# Nanobody substitutions against an acetolactate synthase small subunit

The site on this target, the small subunit of acetolactate synthase from Alteromonadaceae, posed a mixed chemical problem. Leucine, methionine and proline side chains lay among polar groups on strands, loops and a helix, so a binder had to cover nonpolar surface while accommodating hydrogen-bonding partners. All structures and outcomes described here came from computation, and none was measured.

Target sequence: MQYQIELHLNNQPAALERVLQVVRYRQFQLEALQMQPQGQDKLTVQLKVSGQQSINILTSQLNKLYDLARLTIQHELPLQATA

Starting nanobody: QVQLQESGGGLVAAGGSLRLSCAASGNISSFLFIGWYRQAPGKERELVASIISSGGTNYADSVKGRFTISRDNAKNTVYLAMASLKPEDTAVYYCAALDLAALRSLRGSLLDLFYWGQGTQVTVSS

The two are predicted to dock like this:
């Protein structure tokens, strides 16, 4: 199952690293990454991830990181994966 | 410090092709993210294409099917092959890279983690 998650990161480099660590820890694979700088202090990040676990496990843990970085998680509909 | 140098821009007729190159002074295989961005006059810089360390790619909708990002780790170079060019593709094209080691330093602003090239002009005539 493949998903797309949108994050809005403030000027917090550690937040991006922690996001990538959570994806790996929850056994999701990073399939693609888009990053759009927004001025000097903000970054919009879109992750495409795949995995066998419920996406809610990933998004719930990402929401807990919000206190360390100001990010907004948008739950996108699953992208249809074709082998 | 990593330095990025773009090349391959120029003037091309609509429907034509160009290949941009981004040569890095450091080991490009260690970058988490490498992206091509473009900026037209009076507009914000926008992502065109990206490639991550595992090889996954992404493209802006406006260039899907026409542009291809790839990398050659032996040459320390990332490429943007552009086909079926349109006047709307006219912009300065920038290469940007994010190194995992810089991310782990936890210093500076988030934008300071990106290495940027100087840009190369692409002009597509109608």

Residues were numbered sequentially along each chain, without an antibody numbering scheme. Every substitution was made in the nanobody, and each variant was compared with the working design, the best up to that point.

## F114K

F114, in CDR3, lay against target M35. Replacing it with lysine was predicted to impair binding. The variant had no reliable pose, perhaps because a charge was poorly suited to this nonpolar surface. Phenylalanine stayed.

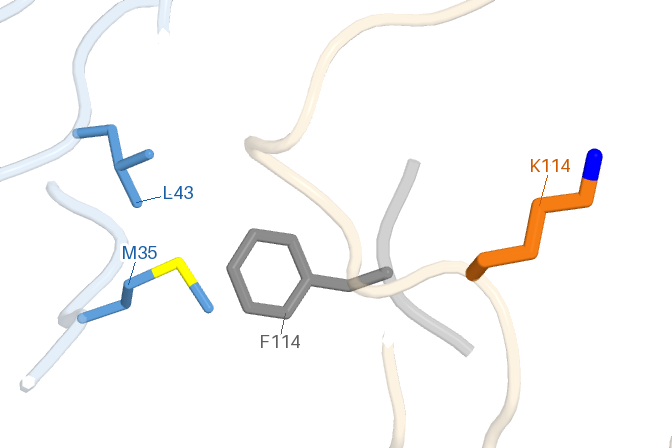
F114K near target M35 and L43, with the old side chain gray, the new one orange and target residues blue. Dashes in these pictures mark polar contacts in a single prediction; a bond that most other predictions lack is treated as absent in the text.

## N58S

In CDR2, N58 touched target A32 and Q34 and hydrogen-bonded to the latter. Serine here was predicted to improve binding, and the variant became the working design. S58 kept both interactions with Q34 but lost A32. The smaller side chain may have made the same bond with less crowding.

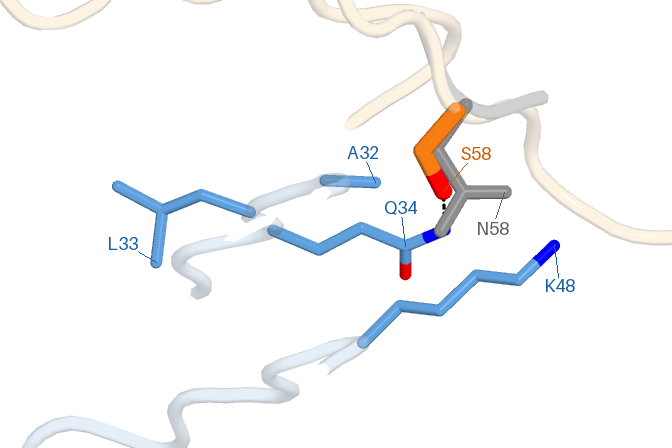
N58S beside target A32, L33, Q34 and K48.

## S58R and Y59F

S58 hydrogen-bonded to target Q34, which its CDR2 neighbor Y59 only grazed. The pair of substitutions was predicted to impair binding and was dropped. R58 rested against target A32 and Q34 without the hydrogen bond, while F59 remained marginal. The lost bond was a plausible cause, though neither change was tested alone.

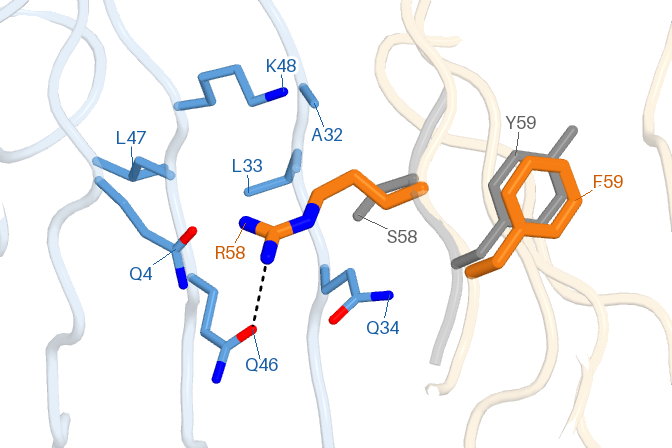
S58R and Y59F with target residues including A32, Q34 and K48.

## S50W and L113M

S50 in CDR2 hydrogen-bonded to the backbone of target L33, and L113 in CDR3 contacted target P13. Together, the substitutions were predicted to impair binding severely and were discarded. No dependable pose emerged. Tryptophan may have been too large for the serine's place against the strand, but methionine could also have contributed.

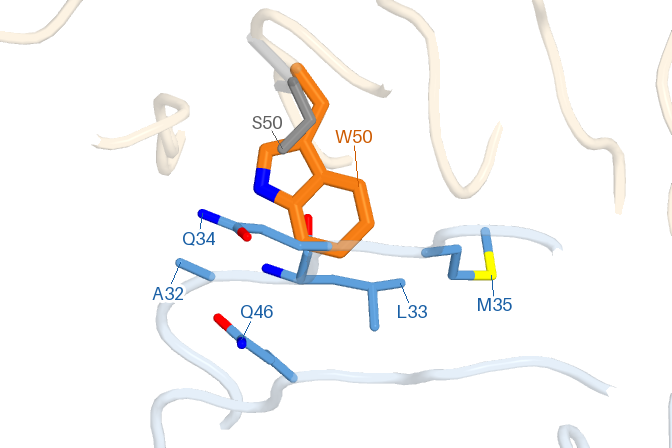
S50W laid onto the earlier design's pose, near target A32, L33, Q34 and M35.

## I52V

I52 in CDR2 covered target L30, A32 and L33. Shortening it to valine was predicted to impair binding, so isoleucine was retained. V52 reached the same residues, and binder L32 and S54 even gained contacts with target L30. The contacts did not explain the loss, although valine may have filled the space less completely.

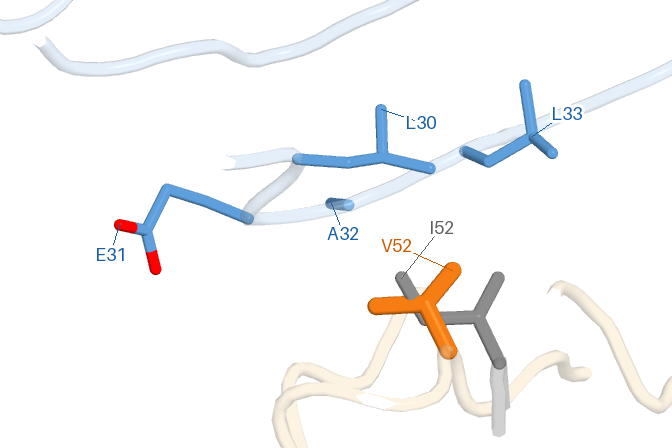
I52V beside target L30, E31, A32 and L33.

## F33A, G108F, L110D and L113Q

F33 in CDR1 lay on target L33 and M35. In CDR3, G108 skimmed target P13, L113 rested on it, and L110 contacted target N11, Q12, P13, L16 and L43. This combination was predicted to impair binding greatly and was set aside. Its placement was uncertain. Removing three hydrophobic side chains at once probably cost packing, but no single change could be blamed.

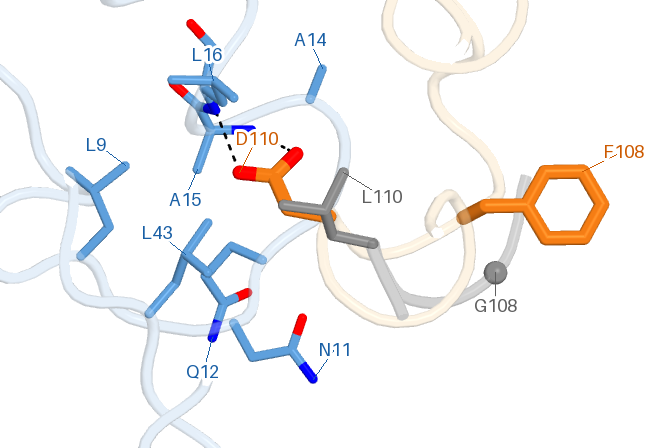
L110D and G108F with target residues including L9, N11, Q12, L16 and L43.

## F33E, S58R, L100F and G108Y

F33 contacted target L33 and M35, and S58 bonded to target Q34. In CDR3, L100 and G108 only brushed target E17 and P13, respectively. The four changes were predicted to impair binding sharply, and none was kept. The complex could not be modelled reliably. Glutamate facing nonpolar side chains was one possible cause among several.

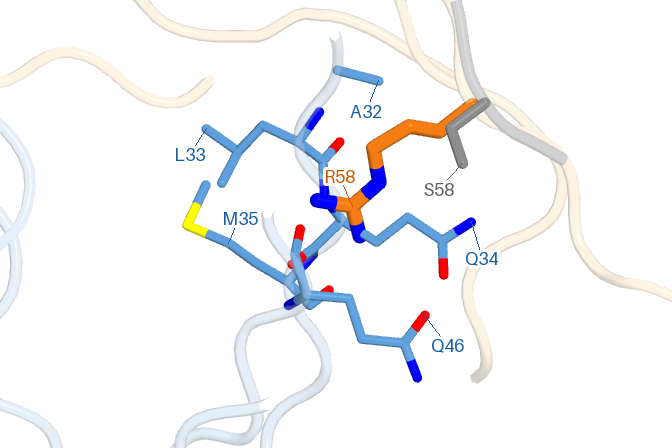
S58R laid onto the earlier design's pose, near target A32, Q34 and Q46.

## L111G

L111 in CDR3 leaned on target P37. Glycine was predicted to leave binding about unchanged and was not adopted. G111 and binder L110 both formed backbone hydrogen bonds with target Q40, and L110 also reached target D41 and K42. These gains may have offset the missing side chain.

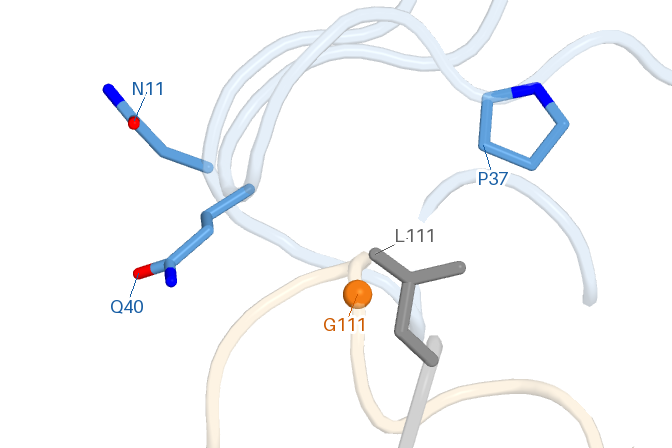
L111G near target N11, P37 and Q40.

## F33Y, G56R, L98E and L111H

F33 touched target L33 and M35, while G56 in CDR2 grazed target E31. In CDR3, L98 met target M35 and L111 met target P37. The set was predicted to impair binding heavily and was rejected. No trustworthy pose resulted. Added polarity around M35 may have been unfavorable, though the individual effects were unresolved.

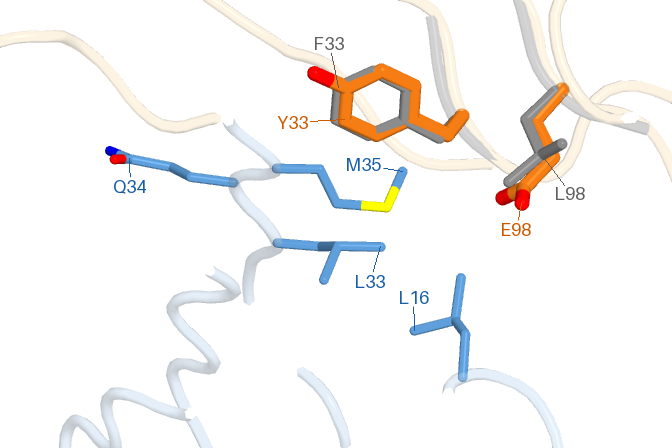
F33Y and L98E laid onto the earlier design's pose, near target L16, L33, Q34 and M35.

## L98I and L110Y

L98 contacted target M35, and L110 sat against target N11, Q12, P13, L16 and L43. These substitutions were predicted to improve binding, and both entered the working design. I98 kept the M35 contact, though binder F114 lost its own. Y110 spread across target L9, N10, Q12, P13 and D41 through L43, hydrogen-bonding to the backbones of N10 and Q12 and, through its own backbone, to that of Q40. A ring bearing a hydroxyl plausibly suited this partly polar surface, but its share of the gain was not isolated.

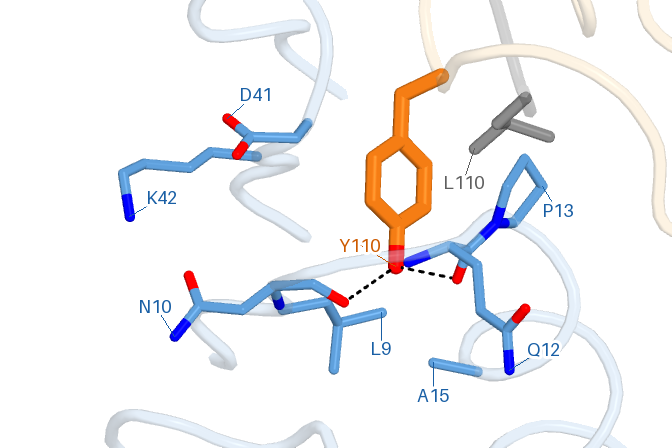
L110Y with target residues including L9, N10, Q12, P13, D41 and K42.

## R104K, L106G, L111A and D112S

Within CDR3, R104 grazed target E17, L106 touched target A14, and L111 lay on target P37, G39 and Q40. D112 had no persistent partner. All four changes were carried forward, as together they were predicted to improve binding. K104 settled against E17 and A111 against Q40, while G106 and S112 made no lasting contact. Binder F114 regained target M35 and Y110 added target N11, although Y59 lost a backbone bond to target Q34. Smaller side chains may have let the loop seat better.

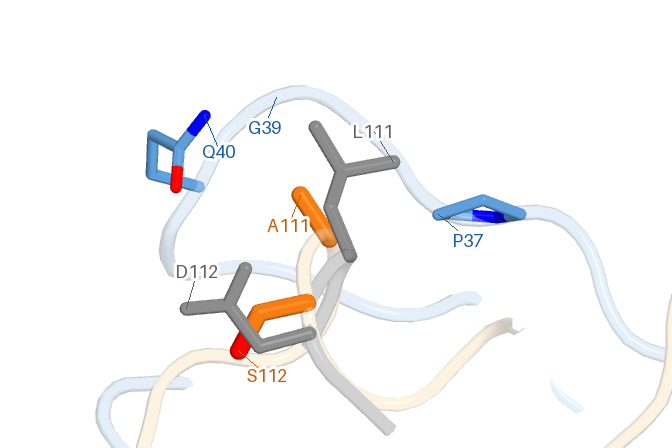
L111A and D112S near target P37, G39 and Q40.

## I52T and Y110L

I52 covered target L30, A32 and L33, while Y110 packed and hydrogen-bonded across the target loops around N10 and Q40. The double change was predicted to impair binding greatly and was abandoned. T52 retained only L33. L110 kept most of the packing but none of the hydrogen bonds, although binder A111 gained one to the Q40 backbone. Losses at both positions may have added up.

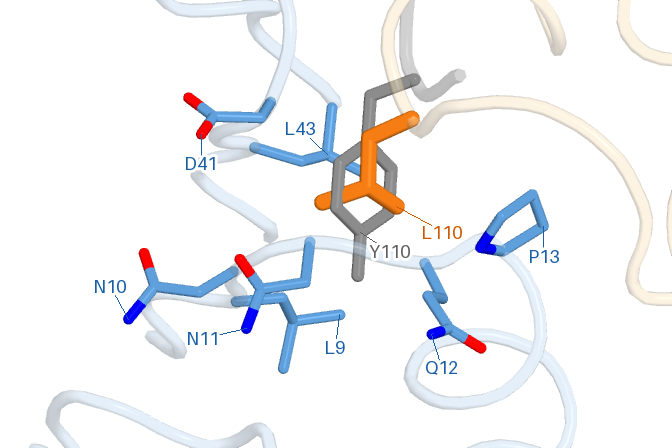
Y110L with target residues including L9, N10, Q12, P13 and L43.

## Y110N

Y110 spanned target L9 through P13 and Q40 through L43. Asparagine alone at this position was predicted to impair binding, and tyrosine remained. N110 held no stable contact, and binder S109 lost its hydrogen bond to target Q40. Polarity without the ring's size and reach appeared insufficient.

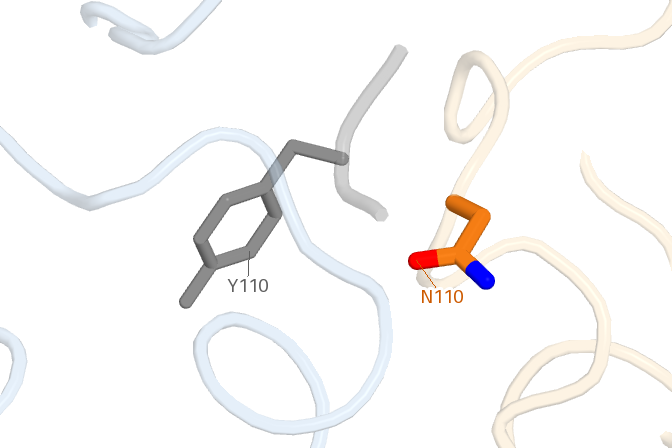
Y110N with the old binder laid onto the new pose and no target residue close enough to be drawn.

## L103H

L103 in CDR3 rested on target P13, L16 and E17. Binding was predicted to stay much the same with histidine, which was not taken up. H103 only skimmed E17, while binder S109 gained a hydrogen bond to the target Q40 backbone. The leucine's contacts with the helix thus seemed dispensable.

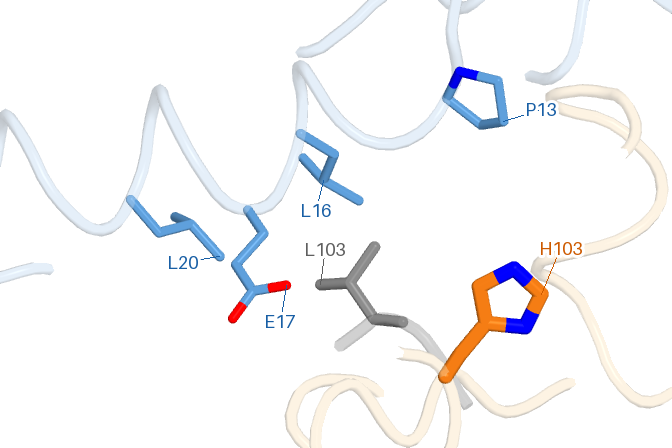
L103H beside target P13, L16, E17 and L20.

## G108P

G108 made only glancing contact with target P13. Proline was predicted to have little effect on binding, so glycine stayed. P108 was equally peripheral. Binder A111 gained a backbone bond to target Q40 and Y110 lost target N11, suggesting a minor loop adjustment.

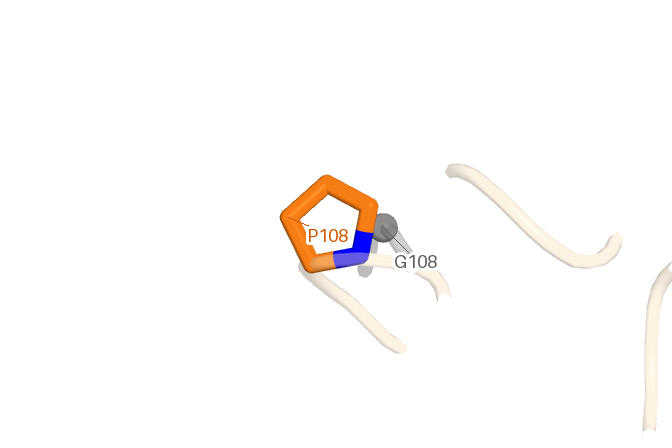
G108P, with no target residue near enough to be drawn.

## I98R

I98 sat against target M35. Arginine was predicted to impair binding severely and was discarded. The variant had no credible pose, probably because a long, charged side chain fitted poorly against the methionine.

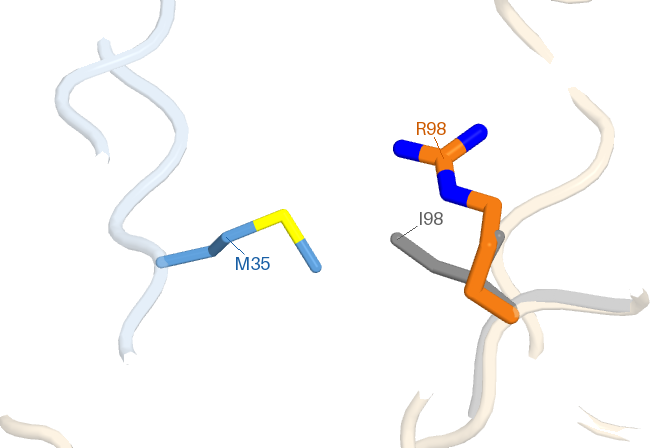
I98R laid onto the earlier design's pose, beside target M35.

## The final design and what the target favored

The best design carried N58S, L98I, R104K, L106G, L110Y, L111A and D112S. It was predicted to bind far better than the starting nanobody, and its interface was modelled with moderate confidence.

Final sequence: QVQLQESGGGLVAAGGSLRLSCAASGNISSFLFIGWYRQAPGKERELVASIISSGGTSYADSVKGRFTISRDNAKNTVYLAMASLKPEDTAVYYCAAIDLAALKSGRGSYASLFYWGQGTQVTVSS

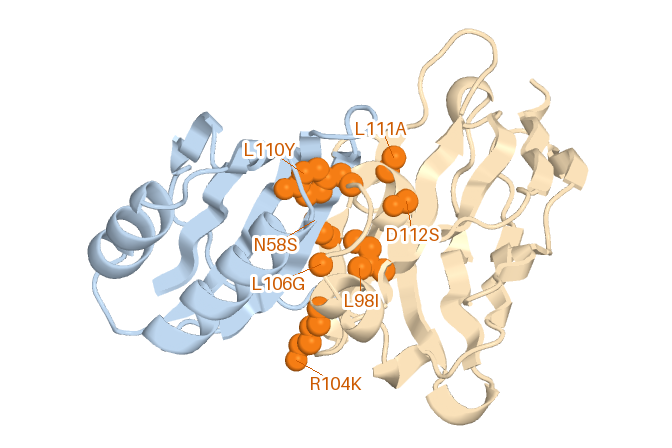
The final complex, with the target pale blue, the binder pale orange and side chains that differ from the start as orange spheres.

The predictions favored hydrophobic cover for target M35, supplied by binder F33, I98 and F114. Along the same stretch of target, binder Y37 and S50 hydrogen-bonded to the backbones of M35 and L33, and the backbone of binder R45 bonded to Q36. Binder position 52 favored isoleucine over valine against target L30, A32 and L33, and position 58 favored a small hydrogen-bonding serine beside target Q34.

At binder position 110, the preferred residue was tyrosine, able both to pack between the target loops and to bond to their backbone. Positions 103, 108 and 111 tolerated the changes tested singly. The predictions argued against positive charge at 98 or 114, a small polar residue at 110, and combinations that stripped hydrophobic packing or replaced S50 with a bulky ring.